User: The target is importin subunit alpha-2 from *Enterobius vermicularis*.
Target sequence: MRSNTARFPKFHFFQEQIDLVLNVHGLMEKMIDLLDDEVTSISALTTIGHVIAGTDEQAQRALDLGILPRLVHFFDSTLLTSRKRRVIGWILSNVAAGTPSQIELLFGTEGILEILFKIANSDERIVRYVRYTFFNILF
Starting nanobody, with residues numbered straight along the chain: QVQLQESGGGLVQAGGSLRLSCVASGRTLSGNLLVWFRQAPGKERKFVAAIFKEYKYEAESVKGRFTISRDNAKNTVHLQMNSLKPEDTAVYYCHSIDLSARKGYWGKGTQVTVSS

In silico complex, binder last:
Amino acid sequence: MRSNTARFPKFHFFQEQIDLVLNVHGLMEKMIDLLDDEVTSISALTTIGHVIAGTDEQAQRALDLGILPRLVHFFDSTLLTSRKRRVIGWILSNVAAGTPSQIELLFGTEGILEILFKIANSDERIVRYVRYTFFNILF
Amino acid sequence: QVQLQESGGGLVQAGGSLRLSCVASGRTLSGNLLVWFRQAPGKERKFVAAIFKEYKYEAESVKGRFTISRDNAKNTVHLQMNSLKPEDTAVYYCHSIDLSARKGYWGKGTQVTVSS
């Protein structure tokens, strides 16, 4: 049995909703594509985040689609806002709560160290909360 | 038994340079996430720089002045500190994290004092 240790959900998604996103053909890929659009990117980030906050198996399905490099790309974009930065911090902290191989994938993704530590060193009030939680997960 | 030993601290005038080293014994640093933190008196410990494999990042407050590096053959991580400022005064700690074991090891720290 895979561990249920992806553990810091901000919102209450039921398992049925996570499974819907993962099991409808092409829907998860569409969520990733919606990151390119200012209007839909916050909803896309949040949906990806709930999948990552699911079981280790559910998180792995999103990781296999390359969401980590995609989030690195998004972090450098003009679409990044304080709210979206907070959601990205939440997503990354839940990946870090996953299996050893998922943690290795996280830190072995080009650009991830920059993002993690930029979030951790921010003095924004909401991002400060995510920063503190993130360090506690890792140590 | 893992032990981390920092060295290279000391007193230096503003604008000067220091090179910190952290040597591990009893366990390899290879494959670990390596981090430098610093702590000024009465303040919380703050991130300075991190390195994992070929990926590294230095905090924005020190970017361009500090450079993290590792020497796996000598089981050592370094922090090259240039253009030092009085606000860089702190105890500097190295931290080695075995990510798969979720276990970290702290050094004892080395004092860096930058006079104006």
The structures and binding effects discussed here are all calculated; none has been measured in a lab. The first candidate joins two mutations in the binder's CDR2, F52Y + Y57R. What do they do?

Model: Together they bring a large predicted loss, so the starting design remains the baseline. There, the binder's F52 packs against F107 and G108 of the target, while its Y57 lies against L113, E114, F117 and K118. With both changed, the model no longer settles on a reliable way of docking, so there are no new contacts to read. F52Y adds a polar hydroxyl and Y57R swaps an aromatic ring for a positive charge, but the pair can't show which change matters more.

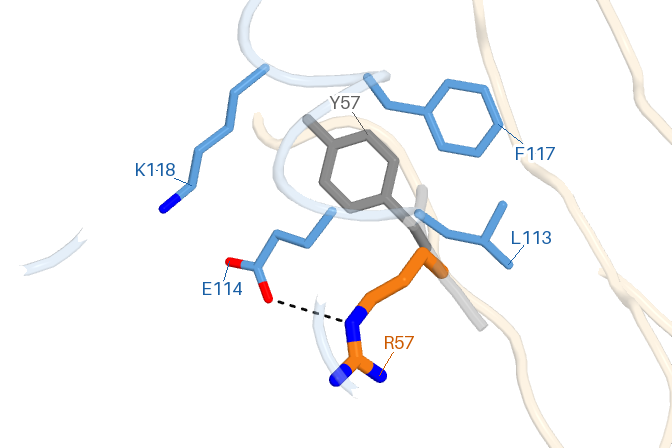
Close-up of Y57R, with the old side chain in gray, the new one in orange, and target residues L113, E114, F117 and K118 in blue. Here and below, any dashes link polar atoms that lie close in one sampled model; the discussion ignores those that don't recur across predictions.

User: Next is a single mutation in CDR3, L99V. It only trims a greasy side chain. Does that matter?

Model: Predicted binding is stronger, and L99V is carried forward into the new baseline. The contacts don't reveal why: L99 packs on the target's I103 and F107, and V99 touches the same two residues. What can be said is that the smaller side chain is still hydrophobic, which suits those neighbors.

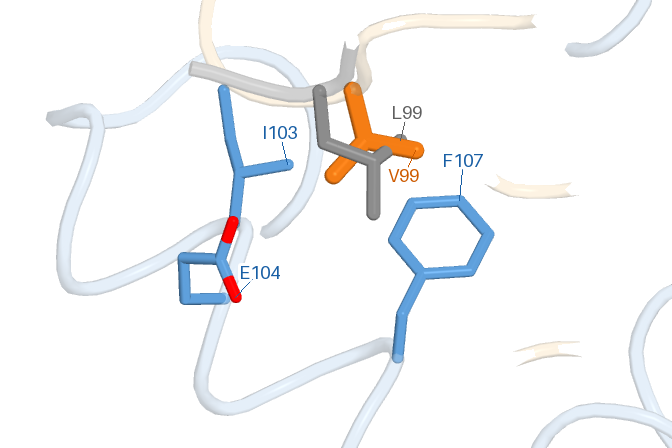
Close-up of L99V beside target residues I103, E104 and F107.

User: With V99 in place, consider F52I + Y57A, back in CDR2. Isoleucine is still hydrophobic, and alanine is simply small.

Model: The pair is expected to hurt badly, and the baseline keeps F52 and Y57. In that baseline, F52 reaches the target's F107, G108 and L113, and Y57 covers L113, E114, F117 and K118. The candidate gives no trustworthy docked arrangement. Both mutations remove an aromatic ring, and alanine in particular leaves little side chain to cover the target, which may contribute. How the damage divides between them is unknown.

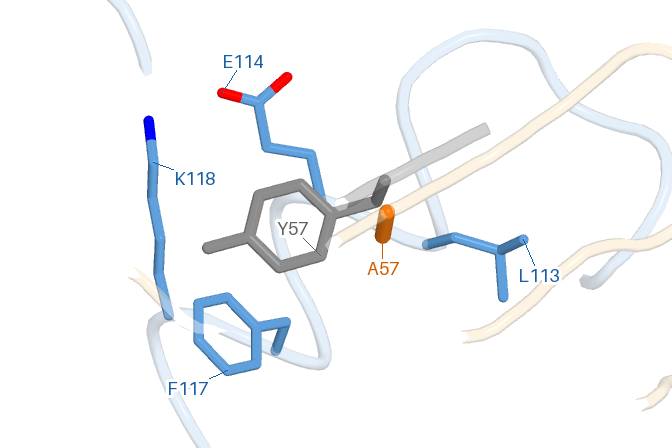
Close-up of Y57A with target residues L113, E114, F117 and K118.

User: What about F52L + A59I? That puts a different greasy residue at 52 and a bulkier one at 59, near the end of CDR2.

Model: The modelled interaction gets much weaker, so neither mutation is kept. F52 has the same three target neighbors as before, F107, G108 and L113, whereas A59 makes only marginal contact with the target's N121. Again the model finds no dependable pose. Leucine keeps the hydrophobic character of position 52 but not the flat ring, and isoleucine adds bulk at 59. Either could be at fault.

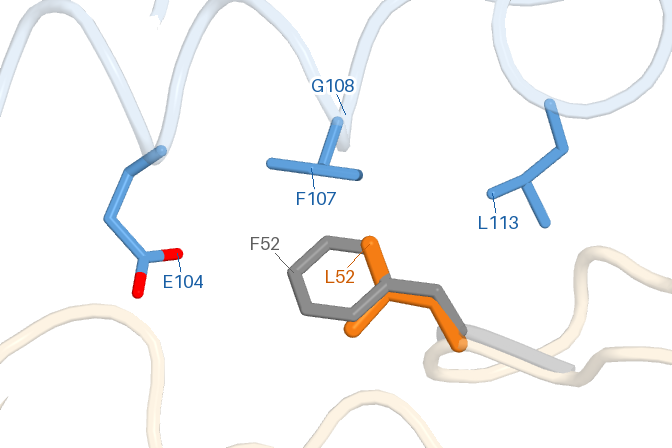
Close-up of F52L, with the variant laid onto the earlier design's pose, near target residues E104, F107, G108 and L113.

User: Now CDR3 again, with S100L. A small polar residue becomes a larger greasy one.

Model: Predicted binding is about level with the baseline, which therefore stays as it is. The binder's S100 packs on the target's P100 and hydrogen-bonds to E104. L100 keeps the proline contact and adds I103, but gives up the hydrogen bond. Elsewhere, the binder's W106 picks up a contact with F139. The new hydrophobic contacts may roughly offset the lost polar one.

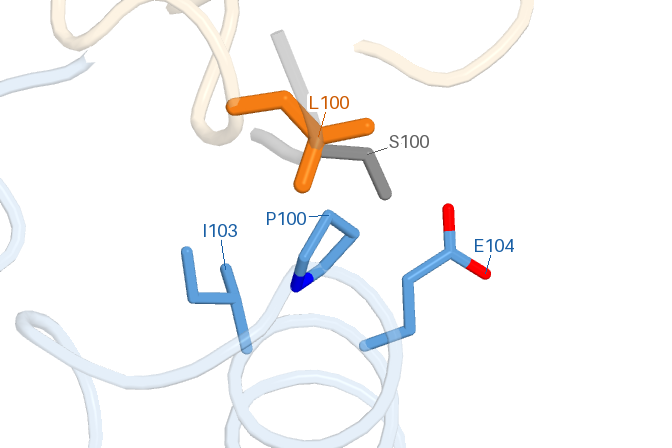
Close-up of S100L with target residues P100, I103 and E104.

User: Then F52L + Y57P, both in CDR2. Here leucine at 52 is paired with a proline at 57.

Model: A large predicted loss, and the baseline is unchanged. Before the mutations, F52 sits on the target's F107, G108 and L113, and Y57 on L113, E114, F117 and K118. Afterwards the docking is too uncertain to interpret. Proline is smaller than tyrosine, has no aromatic ring and stiffens the backbone, so it is an unlikely stand-in. Even so, F52L has only been seen alongside other mutations, and its own effect remains open.

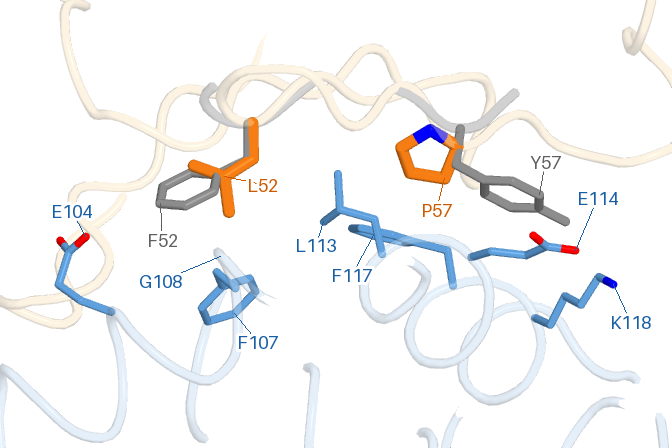
Close-up of F52L + Y57P, with the variant laid onto the earlier design's pose, near target residues E104, F107, G108, L113, E114, F117 and K118.

User: Y57L tests position 57 alone, with F52 left intact. Is a greasy chain without a ring enough there?

Model: It is expected to make no real difference to affinity, so the baseline keeps Y57. The binding pose does change, though. Y57 packs on the target's L113, E114, F117 and K118, while L57 contacts F117, A120 and F134. Leucine is hydrophobic and can still use greasy target residues, which may be why the prediction holds up. It does so in a different arrangement, so this isn't a like-for-like replacement.

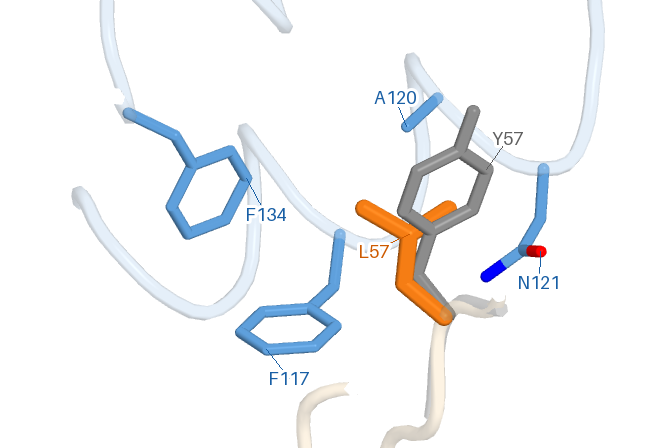
Close-up of Y57L, with the old binder laid onto the new pose, near target residues F117, A120, N121 and F134.

User: Y55L makes the same swap two residues earlier in CDR2. What happens?

Model: Predicted binding barely moves, and Y55 stays in the baseline. Y55 packs on the target's G108, E110 and L113, and its side chain hydrogen-bonds to the backbone of G108. L55 retains only the G108 packing, and the binder's Y57 also loses its contact with K118. With that many contacts gone, a loss might seem likely; the contact list doesn't explain why none is predicted.

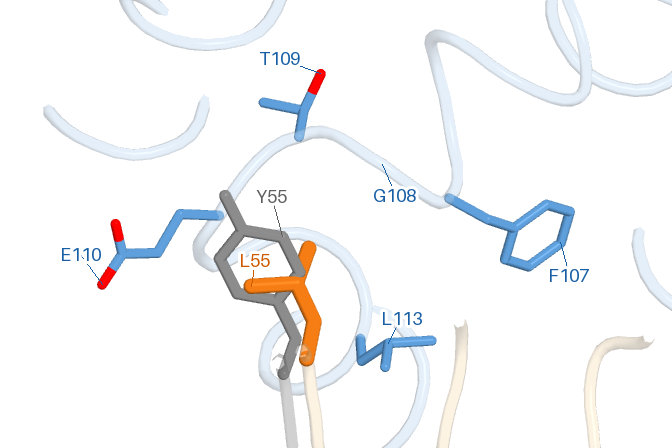
Close-up of Y55L with target residues F107, G108, T109, E110 and L113.

User: F52N changes position 52 by itself, from a large aromatic residue to a small polar one.

Model: The modelled interaction gets weaker, so F52 is retained. The binder's F52 packs on F107, G108 and L113 of the target, but N52 has only a slight contact with E104. The pose shifts as well: V35, F47 and A50 of the binder all lose their packing on F117. Some contacts appear in exchange, including a hydrogen bond from the H95 side chain to the backbone of I137. A short polar side chain probably can't replace the phenylalanine's hydrophobic packing.

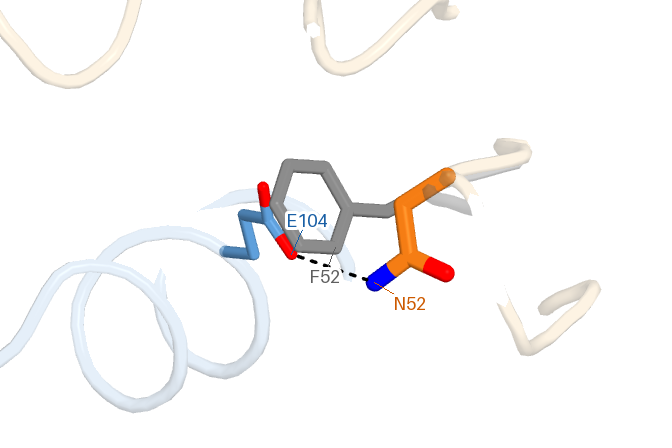
Close-up of F52N, with the old binder laid onto the new pose, near target residue E104.

User: Turn to CDR3 and R102H. Histidine is shorter than arginine and carries less positive charge.

Model: This one is expected to reduce affinity, and R102 remains. The arginine's side chain hydrogen-bonds to the backbone of the target's A97 and G98. H102 loses those bonds and packs on E104 instead, in a different pose. The lost hydrogen bonds are a plausible reason for the drop, although the changed pose makes it hard to assign the whole effect to them.

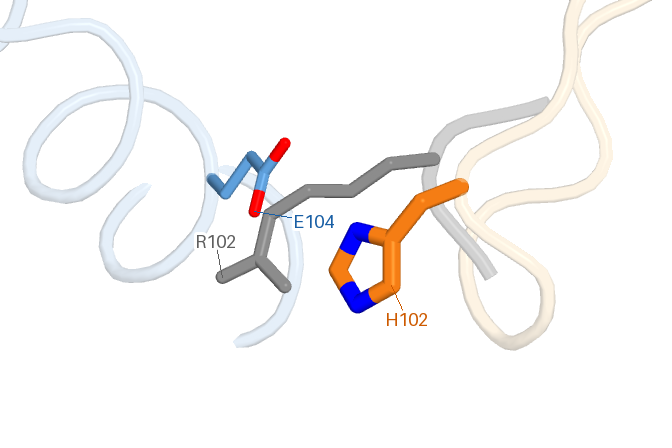
Close-up of R102H, with the old binder laid onto the new pose, near target residue E104.

User: S100F + R102D changes two CDR3 positions at once: a bulky ring at 100 and a reversed charge at 102.

Model: Predicted binding is far weaker, and both mutations are dropped. In the baseline, S100 packs on the target's P100 and hydrogen-bonds to E104, while R102 bonds to the backbone of A97 and G98. The candidate has no pose worth reading in detail. An aspartate at 102 would bring negative charge to a region that includes the target's E104, which may be unfavorable, but the phenylalanine can't be ruled out as the cause.

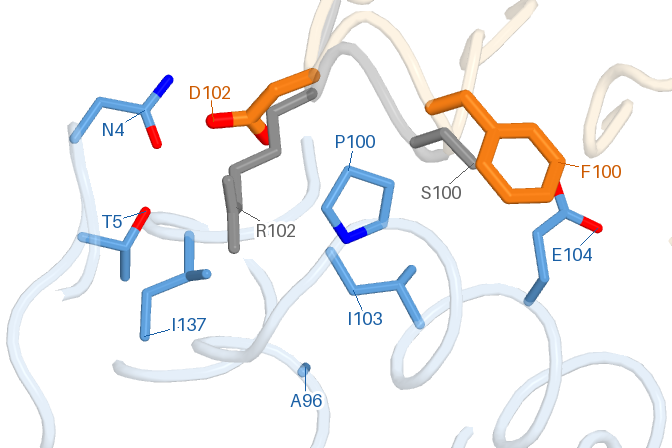
Close-up of S100F + R102D, with the variant laid onto the earlier design's pose, near target residues N4, T5, A96, P100, I103, E104 and I137.

User: What about F52N + Y55T, which makes CDR2 smaller and more polar at two places?

Model: A large predicted loss, so the baseline holds. F52 brings its packing on F107, G108 and L113 of the target; Y55 brings packing on G108, E110 and L113, plus a hydrogen bond to the G108 backbone. With both replaced, no convincing pose emerges. F52N alone is already expected to hurt, and this pair does worse, perhaps because two large aromatic side chains are lost together. Y55T hasn't been tested on its own.

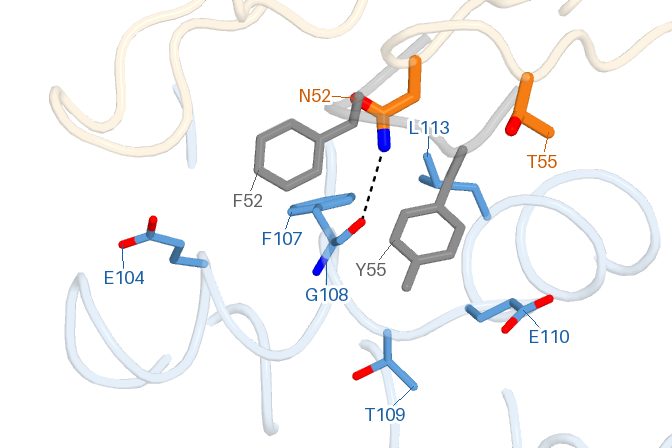
Close-up of F52N + Y55T with target residues E104, F107, G108, T109, E110 and L113.

User: Next, E54T + S100R: a negative charge is removed in CDR2, and a positive one is added in CDR3.

Model: A predicted gain, and both mutations join L99V in the new baseline. Position 54 has no lasting contact with the target before or after. At 100, the serine's packing on P100 and hydrogen bond to E104 give way to an arginine that packs on both residues and forms a salt bridge with E104. Opposite charges make that a sensible match. It is the visible change, but E54T came along with it, so the gain can't be credited to S100R alone.

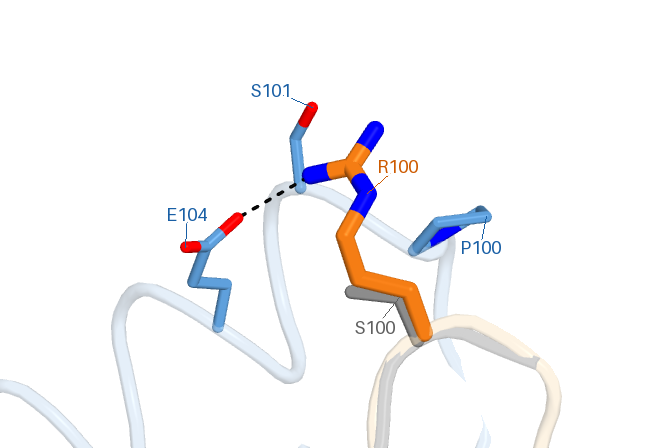
Close-up of S100R with target residues P100, S101 and E104.

User: On this baseline, Y55E puts a negative charge at position 55.

Model: It is expected to hurt, so Y55 stays. In the current baseline, Y55 packs on the target's G108 and E110. E55 keeps contact with E110 but loses G108, and now two negative charges sit close together. Their repulsion is a likely contributor to the weaker prediction.

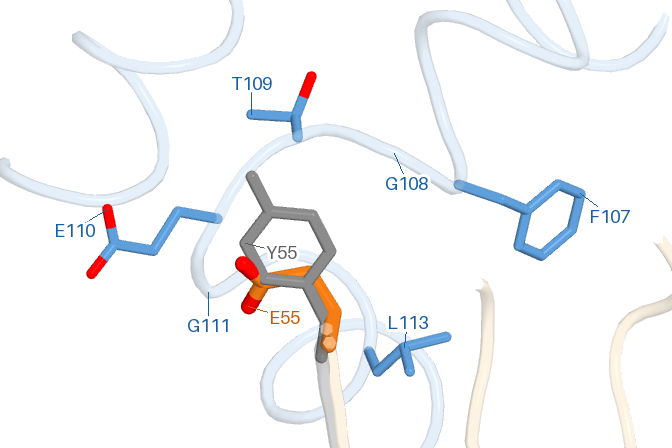
Close-up of Y55E with target residues F107, G108, T109, E110, G111 and L113.

User: Y57R now comes up without a partner. How does arginine do at 57 by itself?

Model: Badly: the modelled interaction becomes much weaker, and Y57 is kept. The tyrosine's contacts with the target's L113, E114, F117 and K118 shrink to L113 alone. The effects reach further, as the binder's R100 loses its salt bridge with E104 and Y55 lets go of E110, though F52 gains a contact with E104. A charged side chain seems a poor substitute for tyrosine's broad packing here.

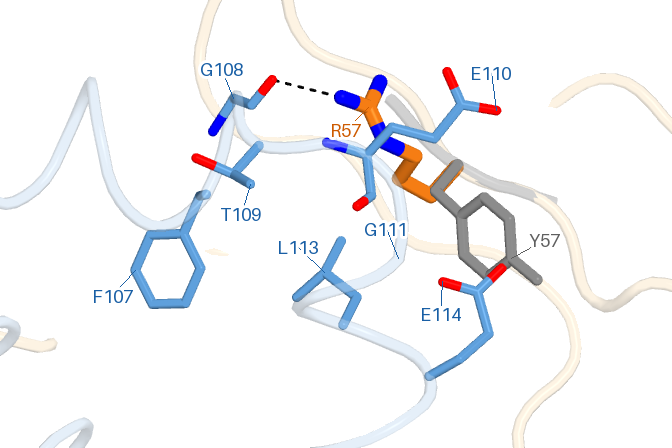
Close-up of Y57R, with the old binder laid onto the new pose, near target residues F107, G108, T109, E110, G111, L113 and E114.

User: And F52G + R102Y? One mutation strips the side chain from 52, and the other trades arginine for an aromatic residue at 102.

Model: Another large predicted loss, with neither mutation carried forward. F52 packs on the target's F107, G108 and L113. R102 packs on A97 and I103 and hydrogen-bonds to the backbone of A97 and G98. The candidate yields no pose firm enough to compare. Glycine has no side chain to pack with, and tyrosine lacks arginine's charge; the two effects can't be separated.

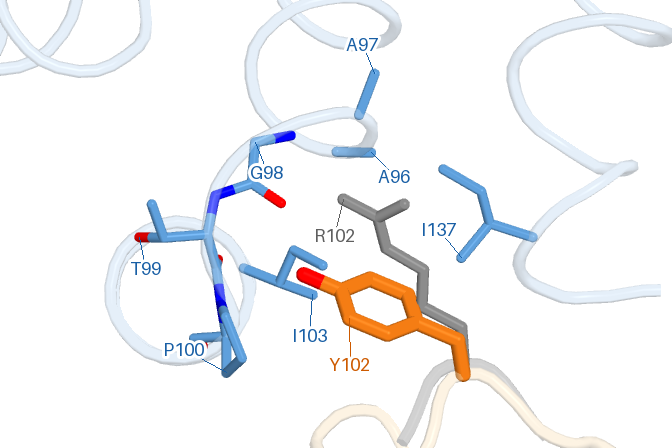
Close-up of R102Y, with the variant laid onto the earlier design's pose, near target residues A96, A97, G98, T99, P100, I103 and I137.

User: Consider Y55N + K103E. The first is in CDR2 and the second in CDR3.

Model: Predicted binding is stronger, and both mutations enter the baseline. Y55 packs on the target's G108 and E110; N55 instead packs on L113, and its side chain hydrogen-bonds to the backbone of F107 and T109. K103 has only a glancing contact with I137, and E103 has no steady one. F52 also gains a contact with E104. A small, uncharged polar residue at 55 may suit the exposed backbone there, but K103E hasn't been separated from it.

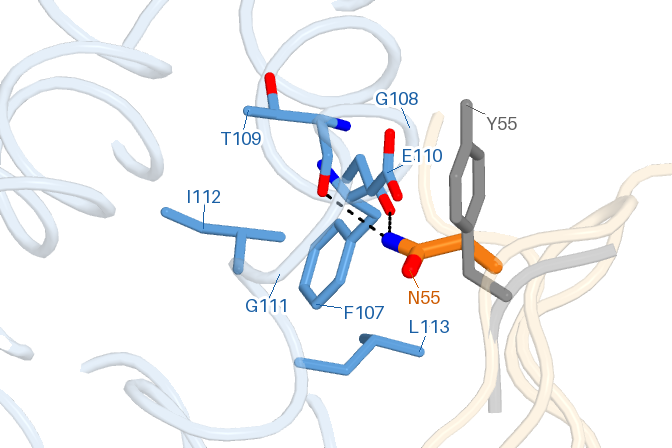
Close-up of Y55N with target residues F107, G108, T109, E110, G111, I112 and L113.

User: Which design is best overall, and what does this target want from a binder?

Model: The best is the last baseline, which carries L99V, E54T, S100R, Y55N and K103E. Its predicted gain over the starting design is large, and its modelled interface is confident.
Final sequence: QVQLQESGGGLVQAGGSLRLSCVASGRTLSGNLLVWFRQAPGKERKFVAAIFKTNKYEAESVKGRFTISRDNAKNTVHLQMNSLKPEDTAVYYCHSIDVRAREGYWGKGTQVTVSS

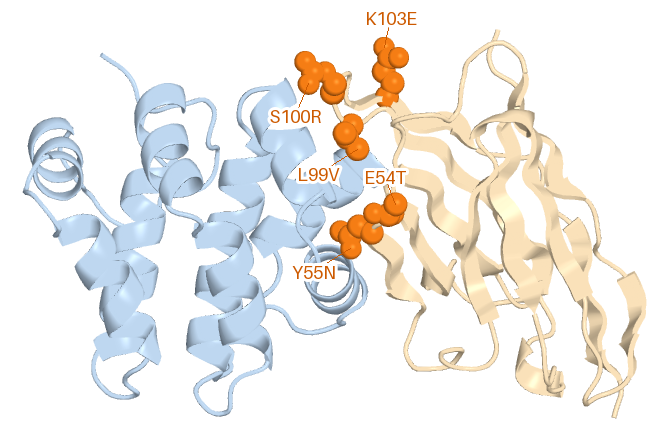
The whole final complex, with the target in pale blue, the binder in pale orange, and the side chains that differ from the start as orange spheres.

The predictions favor a hydrophobic core flanked by well-placed polar groups. At 52, they favor keeping phenylalanine against the target's F107 and G108: asparagine alone is expected to hurt, and every other replacement fails, though always alongside a second mutation. At 57, they favor a large side chain that can pack on L113 and F117. Tyrosine does this; leucine comes out level in another pose, and arginine alone does badly. At 99, a compact valine beside I103 and F107 is favored over leucine.

Around that core, position 100 appears to suit a positive charge facing the target's E104, with the caveat that S100R arrived with E54T. The binder's K53 also forms a salt bridge with E104 in the final model. At 102, arginine is the best choice seen, hydrogen-bonding to target backbone; histidine alone is expected to weaken binding. Position 55 tolerates leucine and seems to welcome asparagine, subject to the uncertainty over K103E, but a negative charge near E110 is best avoided.